Student: Which surface of the target, an actinomycete 8-oxo-dGTP diphosphatase, does this antibody Fv cover?

Target: MPNQIIVAGAIIADCTLLVAQRDRPPELAGRWELPGGKVRAGETEPEALARELAEELGVEVAVGERLGGDIDLDSTATLRAYRVELIGGRPHPREHRALRWVTAAELHAVDWVPADRGWLAALADAL

Starting design: VH: QVQLVQSGAEVKKPGASVKVSCKAFGYTFTGYAIHWVRQAPGQGLEWVGWINPRTGATNYAQKFQGRVTMTRDTSISTAYMELSRLRSDDTAVYYCARYDASEARLDIWGQGTMVTVSS VL: DIQMTQSPSSVSASVGDRVTIACRASESIDDDLNWYQQRPGKAPQLLIYAADTLQSGVPSRFSGSGSGTDFTLTINSLQPEDFATYYCQQSLSSSHTFGGGTKLEIK

Co-folded model of the target and the binder:
């Protein structure tokens, strides 16, 4: 069976990164992540990411290049990050507890969902 | 000071092309999209399109598709809008404006460039 | 494209009056609605963004309200310098659109 691909968006504007605070599940609630979700059958990874960000944040985006490396969550899922440009709408936390714009200097102080820490070097380079 | 400075007025004949420039000062040019908006005499504002200066990606209003080309030169922090096959109803002031994506707003505007199309 | 309809197209008022300008979107745009002021012969200037947030340097007599499809701009205690045309603009869609404008004339 193919591994599940989960896509995440590094949304960058004005040299800051959008991070989204999880509301669920309980073990991750309050931690921060790059927003995104699962790729469905018949979607490309950019299509899935654009769909997830529209649903979660109420924005229209252009999905750009890969950012950082793959993160194997377990033997059943792989996380992939993409650089994302906002081209319409202002982000709203429709499914997250909160949203925050952070600078490169603030990246390491964010209480990240553990897996997402694997992207910190690439995120710092992009900011 | 953060500002956008546009090229000077143009007079053109129908069928010609015009290229308007927009030079950015006082901020990181590649960090913000540039929108182009026009205004015919006595009329309202009409969105023409935008360019992402980092990538060169563009989005044009359907009305201008096939006639407008937006480009940029990052080495001189300058965006360009070229409009071809000019008609008399393209007579307008053409503005460039900086798009702040985090707040989804056009926060800094150029002074405008008058383009007159007449026989 | 999302159509933006402004009303009225023009209004005459006196210094000190309260003026209200309406903007309606053809579909919900949440709070992704901006207001611009354009004085005669000048470039537009951002006045309000996110439906109700004043741009830095804008006098407190200006206010915005609304969400979804119906929005208003209010000017309390109109001043002579407020003679201008006011435009709403949606920024939800990557194909941004403006309202037709409202010309404010001071009696």
């Amino acid at each position: 069976m193919p591994n599940q691909i989960i896509v995440a968006g590094a949304i960058i504007a004005d040299c800051t990164l959008l991070v989204a605070q999880r509301d669920r599940p309980p073990e991750l609630a309050g931690r921060w992540e790059l927003p995104g979700g699962k790729v469905r059958a018949g979607e490309t990874e950019p299509e899935a990411l654009a769909r997830e960000l529209a649903e979660e944040l109420g924005v229209e985006v252009a999905v750009g290049e890969r950012l950082g490396g793959d993160i194997d969550l377990d033997s059943t899922a792989t996380l992939r990050a993409y650089r994302v440009e906002l081209i319409g709408g202002r982000p709203h936390p429709r499914e997250h507890r909160a949203l925050r714009w952070v600078t490169a200097a603030e990246l390491h102080a964010v209480d990240w969902v553990p897996a997402d820490r694997g992207w910190l070097a690439a995120l710092a380079d992009a900011l | 000071q953060v500002q956008l400075v546009q090229s000077g007025a143009e007079v053109k004949k129908p069928g010609a092309s015009v290229k308007v420039s927009c030079k950015a000062f006082g901020y990181t040019f590649t960090g913000y999209a540039i929108h182009w908006v026009r205004q015919a005499p006595g009329q309202g504002l009409e969105w023409v399109g935008w360019i992402n200066p980092r990538t060169g990606a563009t989005n044009y209003a359907q009305k201008f598709q096939g006639r407008v080309t937006m480009t940029r030169d990052t080495s001189i922090s300058t965006a360009y809008m070229e409009l071809s096959r000019l008609r008399s109803d393209d007579t307008a002031v053409y503005y460039c404006a900086r798009y702040d994506a985090s707040e989804a707003r056009l926060d800094i505007w150029g002074q405008g460039t008058m383009v007159t199309v007449s026989s | 494209d999302i159509q933006m309809t402004q009303s009225p197209s023009s209004v005459s008022a006196s210094v000190g009056d309260r003026v209200t300008i309406a903007c309606r979107a053809s579909e919900s745009i949440d709070d992704d609605l901006n207001w611009y002021q354009q004085r005669p012969g000048k470039a537009p200037q951002l006045l309000i963004y996110a439906a109700d947030t004043l741009q830095s340097g804008v006098p407190s007599r200006f206010s915005g309200s609304g969400s979804g499809t119906d929005f208003t701009l209010t000017i309390n205690s109109l001043q002579p310098e407020d003679f201008a045309t006011y435009y709403c603009q949606q920024s939800l869609s990557s194909s941004h659109t403006f309202g037709g404008g409202t010309k404010l004339e001071i009696k």

Tutor: It covers several strands and adjoining loops. The target's L86 to G89 stretch is flanked by acidic D14, E60, E65 and E85 and basic R90 and R94. Numbering runs sequentially along each chain, without an antibody scheme. All structures and binding effects here are computed, not observed.

Student: Would heavy N52R, in CDR-H2, be a step backward?

Tutor: No, the prediction is more like standing still, so it is not kept. Asparagine only grazes target E85, whereas arginine forms a salt bridge with it. Heavy R54 already pairs with E85, so a second positive charge may add little.

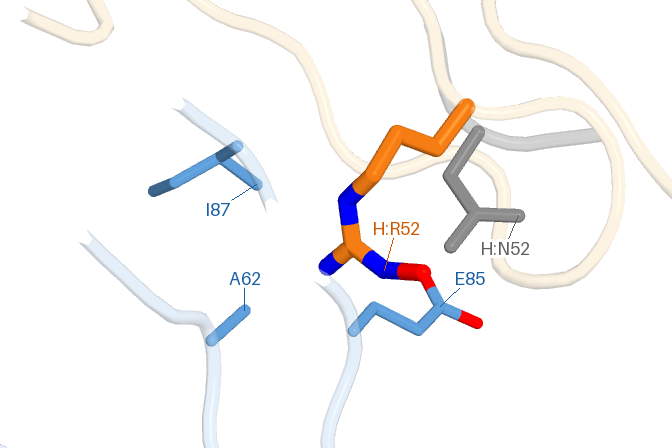
Heavy N52R with target A62, E85 and I87, showing the old side chain in gray, the new in orange and the target in blue. Throughout, dashed lines are the polar contacts of just the one model drawn; only those that persist from model to model count as bonds in the text.

Student: How does heavy E103A, in CDR-H3, compare with the best design so far?

Tutor: It is predicted to bind about as well, and the glutamate stays. Both side chains only brush target R90, so there seems little to lose in this design.

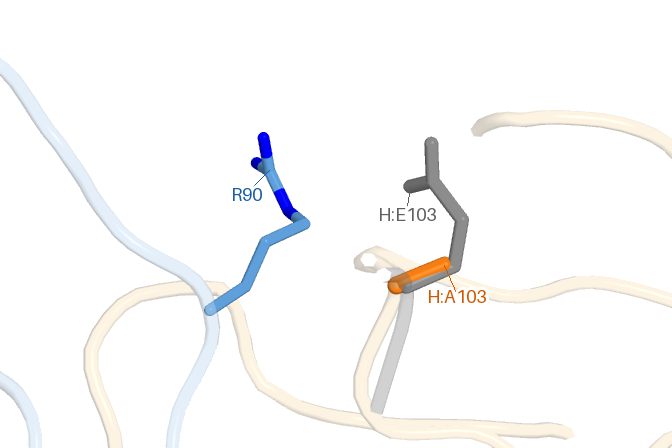
Heavy E103A beside target R90.

Student: Is heavy E103W with light S93N likely to strengthen binding?

Tutor: No, the pair is predicted to be neutral and is set aside. Tryptophan rests against target R90, while light position 93, in CDR-L3, still only skims target E60, I87 and G88. Light S94 loses its packing on E60.

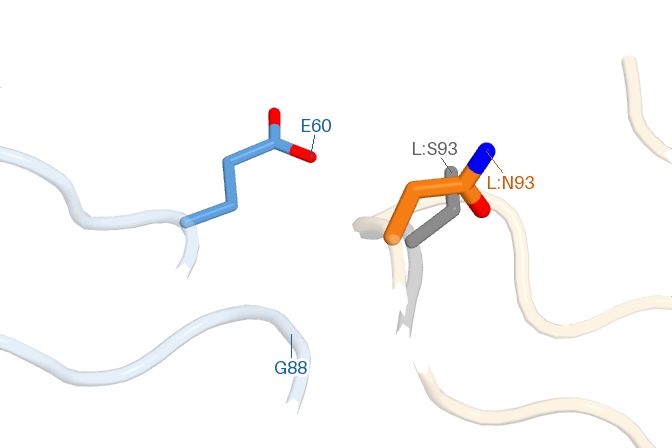
Light S93N near target E60 and G88.

Student: Would heavy S102D with light S93D set the binder back?

Tutor: Yes, modelled binding worsens, so both are dropped. Heavy position 102 still packs against target W101, but light D93 brings a negative charge close to target E60. Repulsion is a plausible cause, though neither mutation is tested alone.

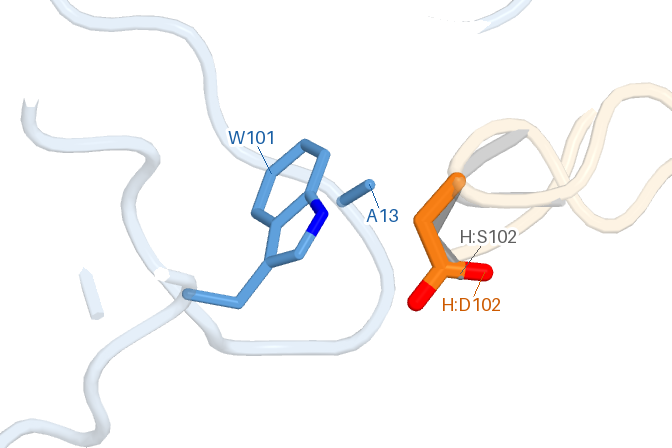
Heavy S102D with target A13 and W101.

Student: Describe how the variant with light L92Q and S94R binds.

Tutor: More tightly, by prediction, and it becomes the best design so far. In CDR-L3, position 92 keeps its backbone hydrogen bond to target G89. Arginine, like serine, lies against target E60 and I87, but replaces a hydrogen bond to E60 with a salt bridge. That charge pairing may explain the gain, although the two mutations cannot be credited separately.

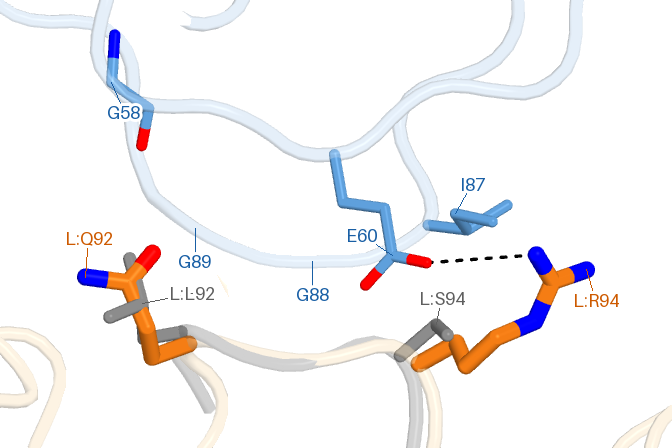
Light S94R and L92Q with target G58, E60, I87, G88 and G89.

Student: Is light D32T, in CDR-L1, likely to help?

Tutor: No, it is probably neutral and is not adopted. Threonine still sits against target G89 but loses aspartate's hydrogen bond to the R90 backbone. Gains elsewhere may compensate: heavy E103 forms a salt bridge with R90, and light Q92 bonds to the backbone of target G58.

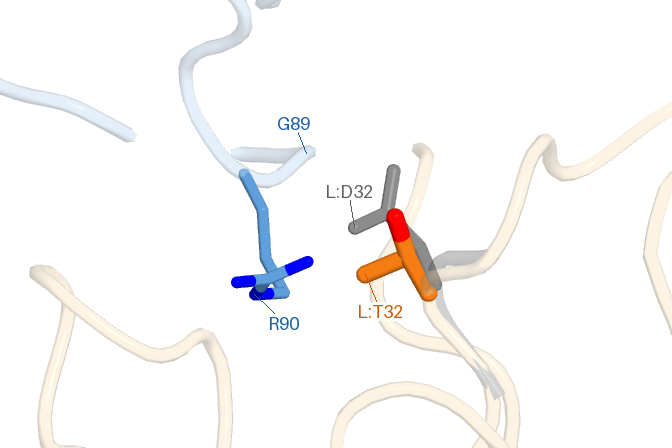
Light D32T beside target G89 and R90.

Student: Would heavy A101W with S102V be a step backward?

Tutor: Yes, predicted binding is far worse, and neither is kept. The tryptophan extends alanine's contact with target L86 to A13 and I87, and valine touches target A13 and D14 as well as W101. However, heavy R54 loses its salt bridge to target E65, light H96 its bond to the I87 backbone, and light A50 its contact with R90. The added bulk in CDR-H3 may shift how the antibody sits.

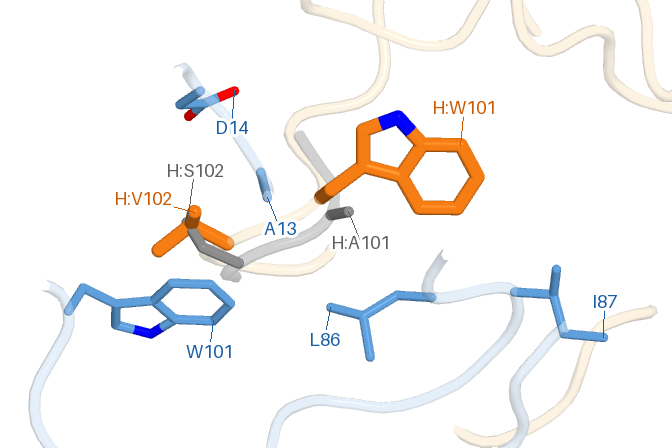
Heavy S102V and A101W with target A13, D14, L86, I87 and W101.

Student: How does light D32N compare with the best design so far?

Tutor: It is computed to bind more tightly and is carried forward. Asparagine keeps both the packing on target G89 and the hydrogen bond to the R90 backbone, while heavy E103 gains a salt bridge to R90. Threonine also allows that bridge but gives up the hydrogen bond, which suggests this position does best when uncharged and still able to reach the backbone.

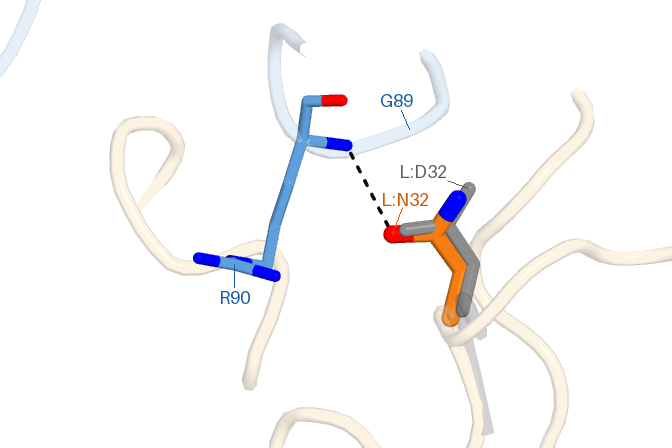
Light D32N beside target G89 and R90.

Student: Is heavy D100A likely to strengthen binding?

Tutor: Yes, that is the prediction, and the mutation is kept. This CDR-H3 aspartate has no lasting target contact, and alanine only grazes target D14. Elsewhere, the heavy A101 backbone gains a hydrogen bond to D14, and heavy N52 gains one to target E85. Removing a negative charge may let the loop settle against acidic D14.

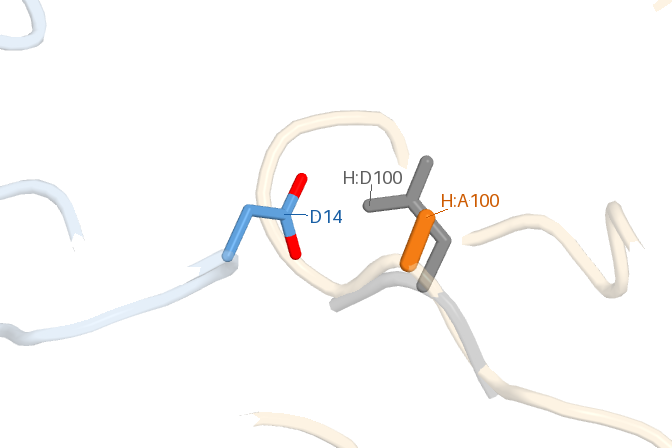
Heavy D100A near target D14.

Student: Would heavy T28V, in CDR-H1, cost anything?

Tutor: No, expected binding hardly moves, so threonine stays. These similarly shaped side chains both lean on target C15, suggesting that the hydroxyl matters little. The bond from heavy N52 to target E85 disappears without evident cost.

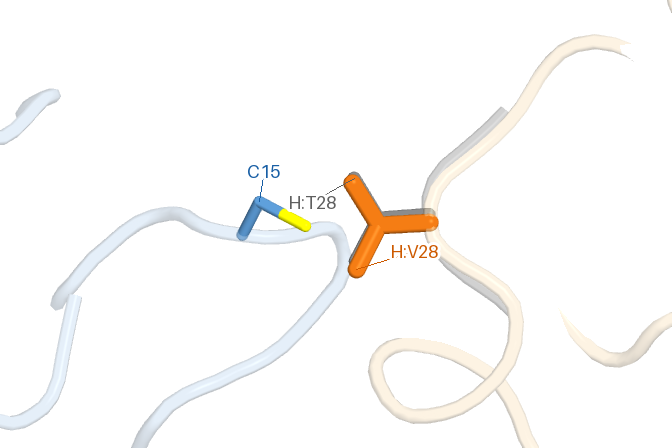
Heavy T28V beside target C15.

Student: Describe how the heavy G31L variant binds.

Tutor: More weakly in the prediction, so glycine remains. Glycine lightly touches target D14 and C15. Leucine packs against C15, but heavy T28 loses its own contact there, and heavy N52 its bond to target E85. The larger side chain may crowd out its neighbour.

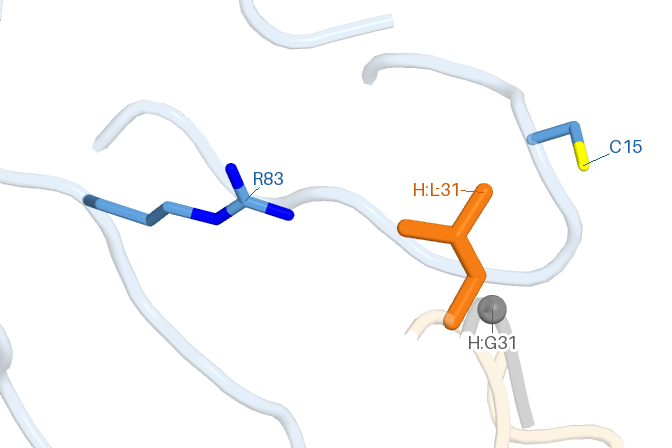
Heavy G31L with target C15 and R83.

Student: Is heavy E103P with light A50W likely to tighten binding?

Tutor: No, the pair is predicted to weaken it greatly and is discarded. Proline removes the salt bridge to target R90, while tryptophan, in CDR-L2, contacts R90 as alanine does. Hydrogen bonds from heavy S102 to target D14 and from light D31 to target H92 vanish, although others form. Lost charge pairing, a constrained loop or crowding could each contribute.

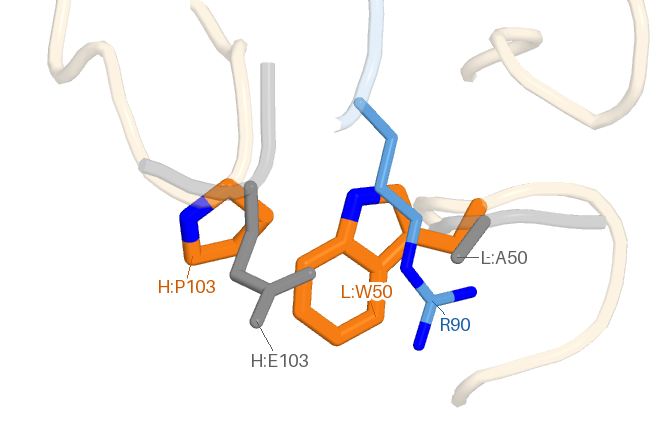
Light A50W and heavy E103P with target R90.

Student: Would heavy S102T be a step backward?

Tutor: No, modelled binding stays about level, and serine is retained. Threonine preserves the hydrogen bond to target D14 and the contact with target W101. It adds packing on A13 and D14 and a backbone bond to D14, without apparent benefit.

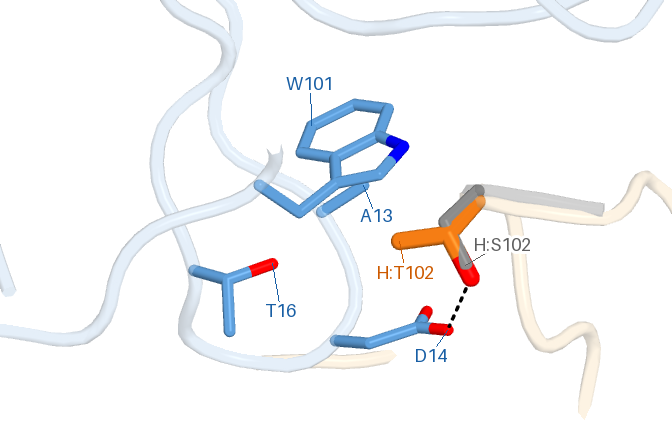
Heavy S102T with target A13, D14, T16 and W101.

Student: How does light S91K, in CDR-L3, compare with the best design so far?

Tutor: It is predicted to bind far more weakly and is rejected. The backbone hydrogen bond to target G89 survives. Heavy N52 loses its bond to target E85, but that also happens with the neutral heavy T28V, so the contacts do not explain the drop.

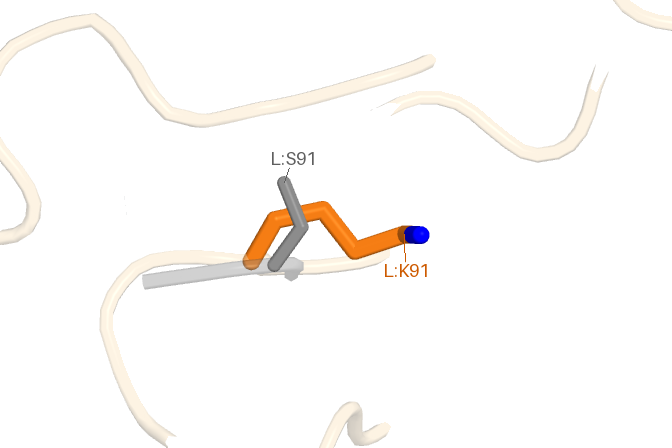
Light S91K, with no target residue close enough to be drawn.

Student: Which design is best overall?

Tutor: The one carrying heavy D100A and light D32N, L92Q and S94R. Its predicted binding is far better than the starting design's, and its interface is modelled with confidence.

Final design: VH: QVQLVQSGAEVKKPGASVKVSCKAFGYTFTGYAIHWVRQAPGQGLEWVGWINPRTGATNYAQKFQGRVTMTRDTSISTAYMELSRLRSDDTAVYYCARYAASEARLDIWGQGTMVTVSS VL: DIQMTQSPSSVSASVGDRVTIACRASESIDDNLNWYQQRPGKAPQLLIYAADTLQSGVPSRFSGSGSGTDFTLTINSLQPEDFATYYCQQSQSRSHTFGGGTKLEIK

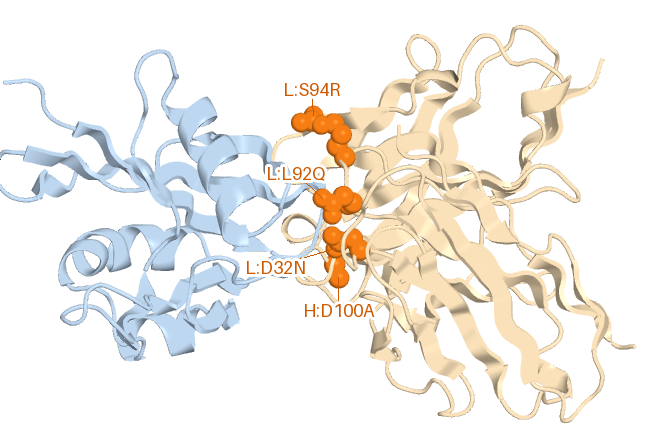
The whole final complex, with the target in pale blue, the binder in pale orange and side chains that differ from the start as orange spheres.

Student: What does this target want from a binder?

Tutor: The predictions favor a hold on the central stretch: heavy W50 against target I87, light H96 bonded to its backbone, and the backbones of light 91 and 92 bonded to target G89. Around that, they favor complementary charges. Heavy R54 meets target E65 and E85, light R94 meets target E60, heavy E103 and light D31 meet target R90, and light D30 meets target R94.

They also favor a neutral amide at light 32, alanine over aspartate at heavy 100, and a small hydroxyl side chain at heavy 102. They disfavor leucine at heavy 31 and lysine at light 91. Less certainly, since these mutations come in pairs, they argue against an acid at light 93, proline at heavy 103, and tryptophan at heavy 101 or light 50.